# Fitting a nanobody to the strands of ribosomal protein uS11

This site on the bacterial small ribosomal subunit protein uS11 mixes an exposed tryptophan, isoleucines and a proline with histidines, threonines and charged neighbours. A binder has to cover the nonpolar surface without stranding polar groups away from water. Every structure and outcome here was computed, and none was checked by experiment.

Target sequence: MAKKGVQQKSKKKKAAPEKAVVHIHSTFNNTIITLTDTEGRPIIWSSSGSVGFKGTKKGTPYAAQLASDRLAKEALSLGVKRVDVYVKGPGSGRESAIRALQAAGLNVETIKDVTPIPHNGCRPKKKRF

Starting nanobody: EVQLVESGGGVVQPGRSLRLSCAASGFTLSDSRLSWVRQAPGKGLEWIGDILPIDIKFYNPSLKSLVTISRDDSTNTLYLQMNSLRAEDTAIYYCAKHGPRIAGEPDLWGKGTLVTVSS

In silico complex, binder last:
């Protein structure tokens, strides 16, 4: 039972909460994936660099998939079951990272793109697409 | 030798601002997850915030409006800017380094710098 979180009768080992947040930060040169609690405190993180990719290859979908898969497996081992996902940035690995979380067995409850948009007036408001 | 050294602590009046420094040697800050943490007298450790590569930042929500974490890669130095200081901000302030796959506690701590907020 993860109800009480990190403080218990005999051990002071801090465990991850059952519900957590995954932050995917994607650039042209890197994908960084961070697991936080619901207050935003990082628990673990992974990057495409930490899984062995270099240069612009760190921004690829495959690199993002591997980094995300590694993070997801570690999160599950810490007791995380359910996540909200926040995605930020223009990189090509965003969807691959999200799919890897799901494929590893995390229950992805929401996905929110928080990439800053320059302004909403660049295109007609009444578009059919 | 790999180490972190905090500085900039001291006695400061309520309402004032203070900037703490954390100098790193033996490793590159820009590739690391780094934390600021404090411990008030008689209390446990309180997380202030983290900075990760590419300037990704996370803050304790209760402190978010009062603090800013930054990093100067050219001097390999981490900073904590604190504004509108209160007596309850009196604490030993630590910087710390994490590994990318280590859950829980940081793997390297500084020795701390004392900040006392009092009239």
């Amino acid at each position: 039972m993860a109800k009480k979180g990190v403080q218990q009768k005999s051990k002071k080992k801090k465990a991850a909460p059952e519900k957590a947040v995954v932050h995917i930060h994607s650039t042209f040169n890197n994908t960084i994936i961070t697991l936080t609690d619901t207050e935003g405190r990082p628990i673990i993180w992974s990057s495409s660099g930490s899984v062995g990719f270099k240069g612009t290859k760190k921004g690829t979908p495959y690199a993002a998939q591997l980094a995300s898969d590694r993070l997801a497996k570690e999160a599950l081992s810490l007791g995380v079951k359910r996540v909200d996902v926040y995605v930020k940035g223009p990189g090509s690995g965003r969807e691959s990272a999200i799919r890897a979380l799901q494929a590893a067995g995390l229950n992805v409850e929401t996905i929110k793109d928080v990439t800053p948009i320059p302004h909403n007036g660049c295109r007609p408001k009444k578009k059919r697409f | 030798e790999v180490q972190l050294v905090e500085s900039g602590g001291g006695v400061v009046q309520p309402g004032r601002s203070l900037r703490l420094s954390c100098a790193a040697s033996g490793f590159t800050l820009s590739d690391s997850r780094l934390s600021w943490v404090r411990q008030a007298p008689g209390k446990g450790l309180e997380w202030i915030g983290d900075i990760l590569p590419i300037d990704i930042k996370f803050y304790n929500p209760s402190l978010k409006s009062l603090v800013t974490i930054s990093r100067d890669d050219s001097t390999n130095t981490l900073y904590l800017q604190m504004n509108s200081l209160r007596a309850e901000d009196t604490a030993i302030y630590y910087c710390a380094k994490h590994g990318p796959r280590i859950a829980g506690e940081p793997d390297l701590w500084g020795k701390g710098t004392l900040v006392t907020v009092s009239s």

Numbering is sequential along each chain, with no antibody scheme, and residues are the nanobody's unless marked as the target's. Each design was built on the best so far, called the baseline, and compared with it.

At the start, R33 in CDR1 hydrogen-bonded to the backbone of target P42 and lay against target W45. In CDR2, L52, P53, I54 and I56 spanned target H25, I32, T34 and W45, while F58 covered target H23, T34, T36 and P42. D50 and framework W47 also met target P42, and P100 in CDR3 touched target W45.

## Around target P42 and W45

The binder bearing R33F, I56L and P100F was predicted to stick far worse than the baseline. In a shifted pose, F100 gained a backbone hydrogen bond to target W45. However, F33 could not make arginine's bond to target P42, and L56 lost target I32.

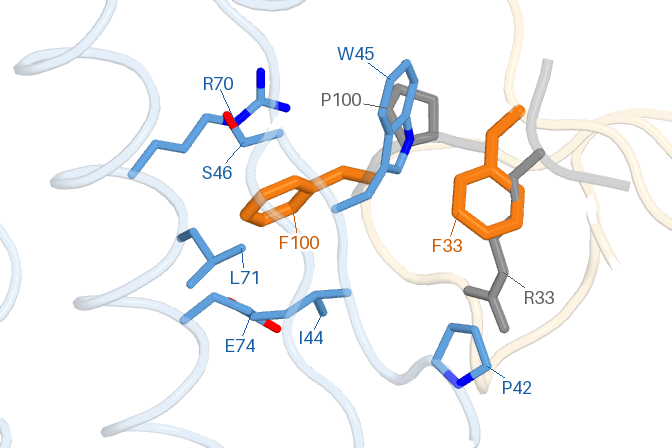
P100F and R33F near target P42, W45, R70 and E74, with old side chains gray, new ones orange and target residues blue. Throughout, dashed lines are the polar contacts of just the one model drawn; a bond that most other predictions lack is treated as absent in the text.

The binder with R33K, D50I and Y59V fell far short of the baseline in predicted binding. K33 still touched target W45 but lost the bond to target P42, and the pose moved. I50 stayed on that proline, and V59 had no stable contact. Positive charge alone may be insufficient at position 33.

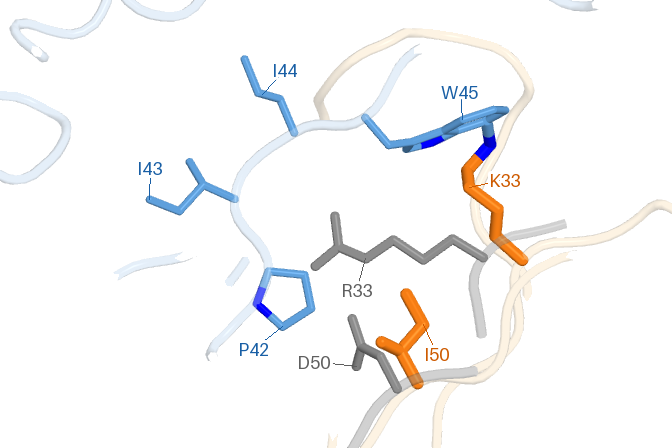
R33K and D50I beside target P42, I43, I44 and W45.

The R33K and P53S variant was a far weaker predicted binder than the baseline. It could not be placed reliably, so its contacts were unknown. Both original residues had touched target W45, and P53 had also covered target I32.

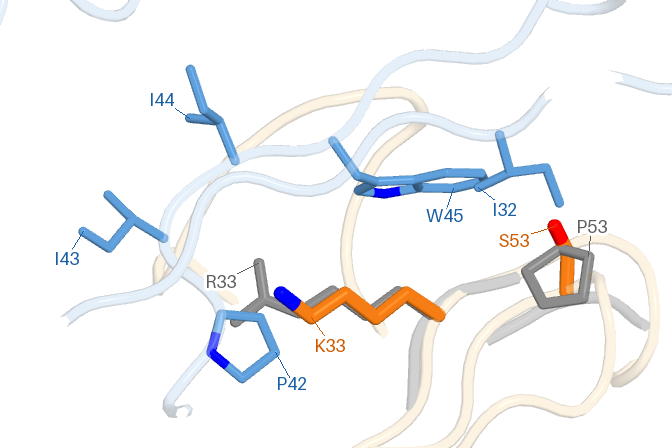
R33K and P53S, laid onto the baseline pose, near target I32, P42 and W45.

The P53F and I102W changes greatly hurt predicted binding and left no dependable pose. I102 in CDR3 had only grazed target I43, I44 and E74. The larger rings may have crowded the interface, or CDR2 may have needed proline's rigidity.

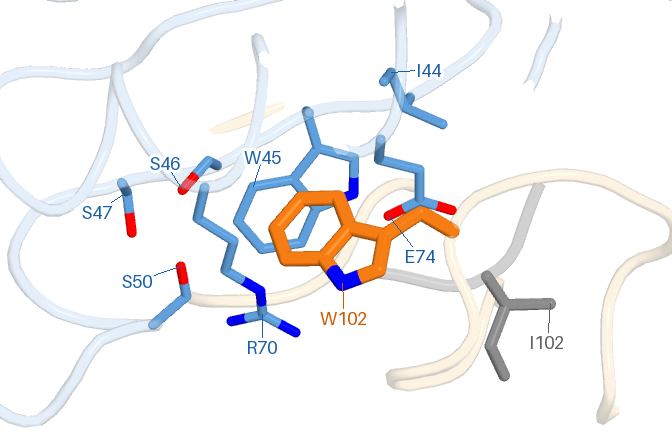
I102W near target I44, W45, R70 and E74.

With D50L and P100I, the binder was expected to stick worse than the baseline. In a shifted pose, CDR3 gained backbone hydrogen bonds to target I43 and W45, and R101 formed a salt bridge with target E74. L50 still touched target P42, but R33 lost its bond there and P53 left target I32. Those losses may have outweighed the gains.

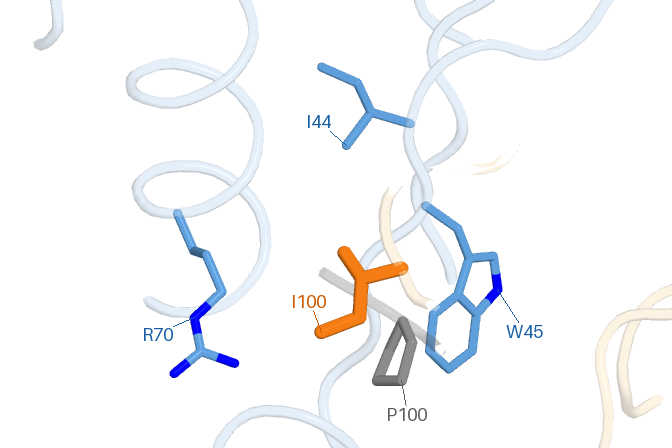
P100I beside target I44, W45 and R70.

## CDR2 and the target's strands

The binder with R33W and F58S greatly underperformed the baseline in the prediction, and its placement was uncertain. Serine could hardly replace a ring covering target H23, T34, T36 and P42, although losing R33 may also have contributed.

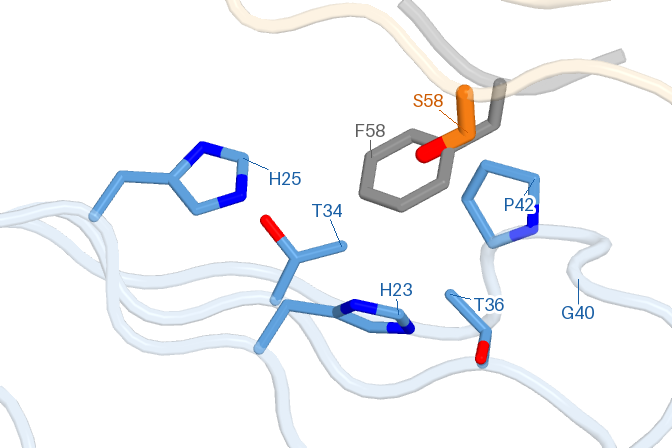
F58S among target H23, H25, T34, T36 and P42.

Set against the baseline, the D31G, I56L and R101K variant was a much weaker modelled binder. L56 kept target H25 but again lost target I32, and R33 came off target W45. Positions 31 and 101 had little contact before or after. Leucine's branching may have fitted poorly, or glycine may have loosened CDR1.

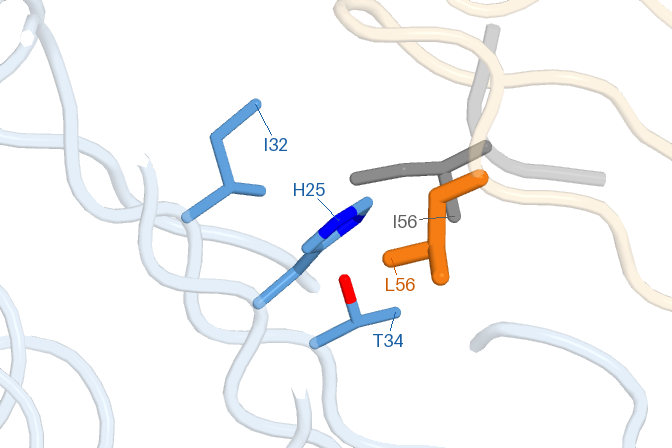
I56L beside target H25, I32 and T34.

The R33V, P53I and G99V changes sharply reduced predicted binding, and no reliable pose emerged. All three put branched side chains at positions that had bordered target W45, and valine lacked arginine's hydrogen-bonding group.

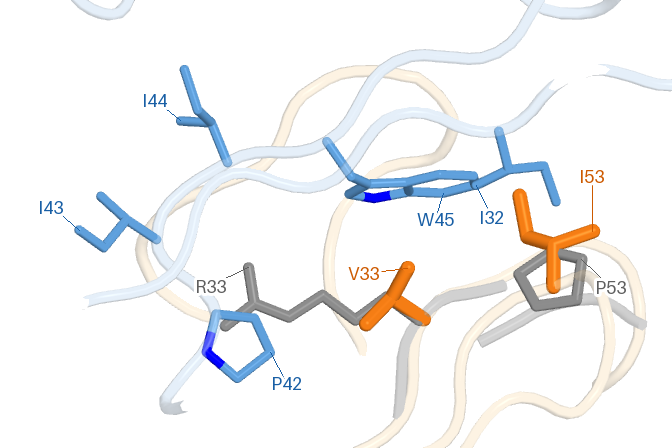
R33V and P53I, laid onto the baseline pose, near target I32, P42 and W45.

The binder bearing I56T and P100I was predicted to stick about as well as the baseline and was not kept. T56 traded packing against target H25 and I32 for a hydrogen bond to that histidine. I100 left target W45, perhaps offset by I54, I102 and A103 reaching target H25, S46 and E74, respectively.

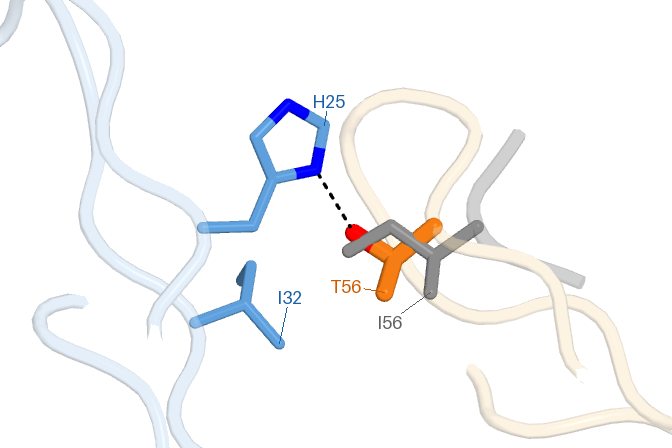
I56T beside target H25 and I32.

The binder with I54Y, I56T and R101K trailed far behind the baseline in computed binding. Y54 kept target I32 and hydrogen-bonded to target N30, but T56 only brushed target H25 and I32, and P53 lost the latter. Poorer cover of that isoleucine was a possible cause.

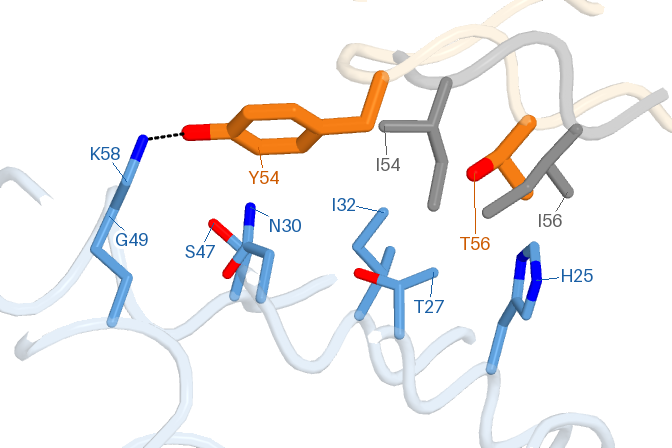
I54Y and I56T near target H25, T27, N30 and I32.

The F58N, P100F and R101K variant was a far weaker predicted binder than the baseline, with no trustworthy pose. P100 had rested on target W45, which R101 had skimmed. As with F58S, a small polar residue replaced the broadly engaged ring, a plausible but unisolated cause.

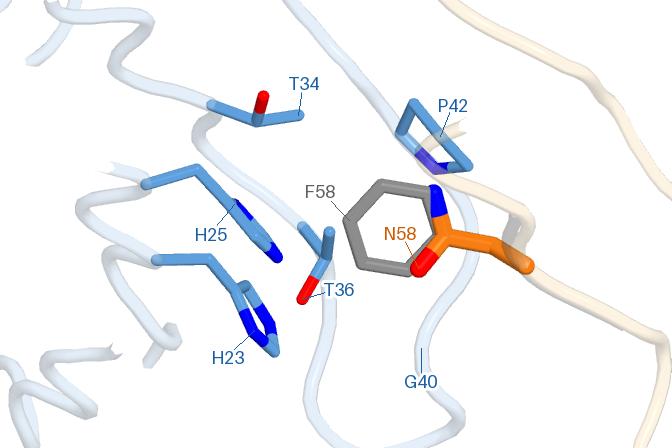
F58N, laid onto the baseline pose, near target H23, T34, T36 and P42.

## CDR3 and the rim of the site

The P100V and I102F changes were roughly neutral for predicted binding, so the starting nanobody remained the baseline. Neither new residue held a stable contact, suggesting that P100's contact with target W45 was dispensable.

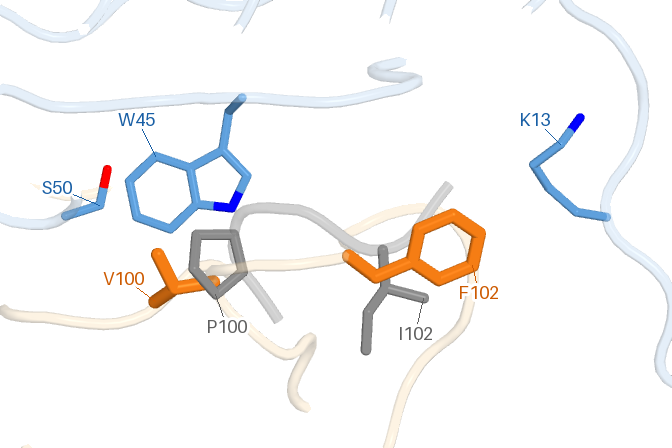
I102F and P100V with target K13, W45 and S50.

The binder bearing I54E, I56V and G104R was predicted to stick better than the baseline and replaced it. E54 touched target N30 as well as I32, while V56, beta-branched like isoleucine, kept target H25 and I32. Where glycine had grazed target I43, R104 lay against it and reached target L78. The longer side chains may have helped by widening the interface.

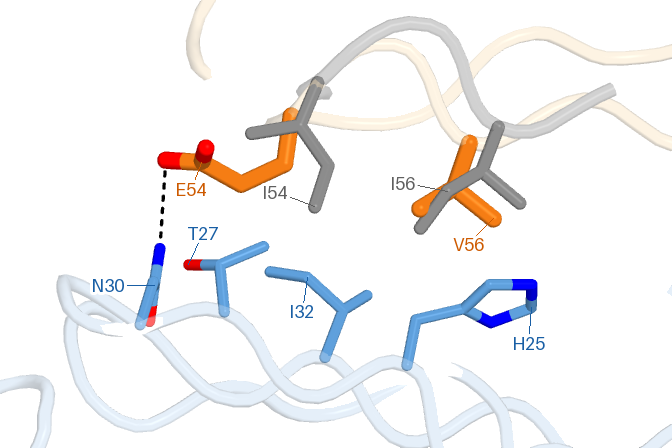
I54E and I56V near target H25, T27, N30 and I32.

The binder with R101P, A103S and E105T was predicted to outbind this new baseline, and all three changes were carried forward. R101 had lacked a stable contact, whereas P101 rested on target W45 and S50. S103 remained marginal and T105 stayed off the target. Proline may have helped by stiffening the loop against the tryptophan.

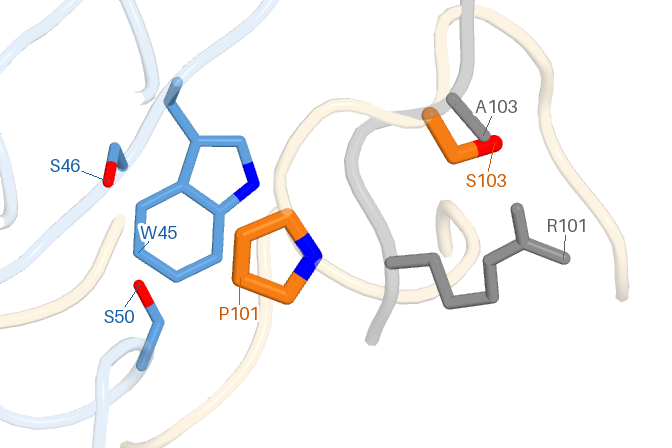
R101P and A103S near target W45, S46 and S50, with the old binder laid onto the new pose.

The P101D and R104Q variant was about equivalent to the baseline in predicted binding and was not kept. D101 exchanged target W45 for hydrogen bonds to target S46 and S50 and a salt bridge with target R70. Q104 kept target L78 and bonded to the backbone of target K14, but left target I43 and I44. E54 also lost a hydrogen bond to target N30. Gains and losses apparently cancelled.

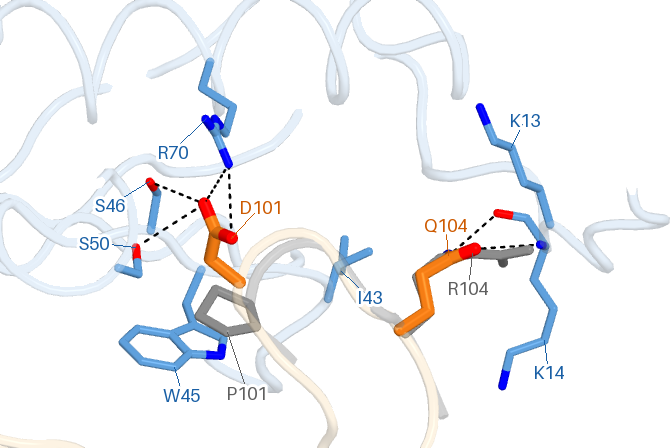
R104Q and P101D near target K14, I43, S46, S50 and R70.

The D50S, S103F and R104S changes badly hurt modelled binding. S50 still touched target P42, and F103 found no steady partner. S104 lost target L78 and only skimmed target I43 and I44, suggesting that serine was too short.

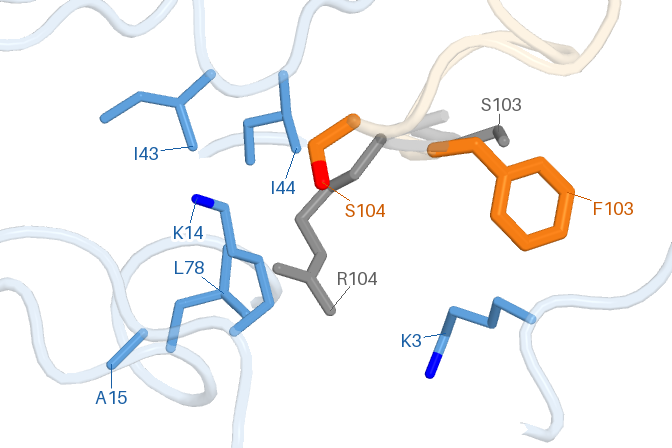
R104S and S103F near target K14, I43, I44 and L78.

The binder bearing H98Y and P100S was expected to stick better than the baseline, and both changes were kept. Position 98 had no stable contact before or after, and S100 just brushed target W45. P101, I102 and R104 lost target S50, R70 and I44, respectively, so the contacts did not explain the gain.

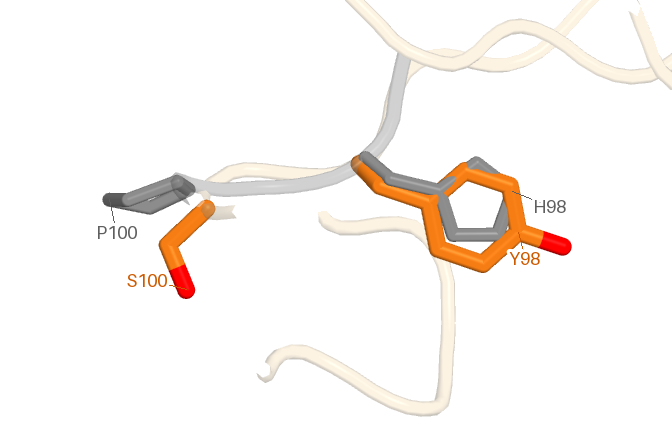
P100S and H98Y, with no target residue close enough to draw.

## The whole interface

The best design combined I54E, I56V, H98Y, P100S, R101P, A103S, G104R and E105T. It was predicted to bind far better than the start, with a confidently modelled interface.

Final sequence: EVQLVESGGGVVQPGRSLRLSCAASGFTLSDSRLSWVRQAPGKGLEWIGDILPEDVKFYNPSLKSLVTISRDDSTNTLYLQMNSLRAEDTAIYYCAKYGSPISRTPDLWGKGTLVTVSS

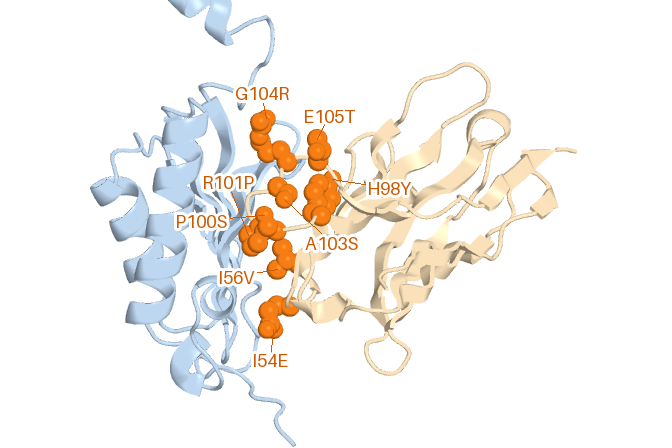
The final complex, with the target pale blue, the binder pale orange and changed side chains as orange spheres.

The predictions favored keeping the core: arginine at 33 to bond with the backbone of target P42 and I43, W47 and D50 against that proline, L52 and P53 on target W45, and an aromatic F58 across the strands. Around it, they favored a beta-branched nonpolar residue at 56 over target H25 and I32, glutamate at 54 bonding to target N30, proline at 101 against target W45, and a long side chain at 104 reaching target L78. Position 100 tolerated several residues.

They disfavored every design that replaced R33, D50, P53 or F58, or that introduced L56, K101 or S104, although each of these changes came with others. New hydrogen bonds elsewhere did not rescue predicted binding when R33 lost its hold on the target's backbone.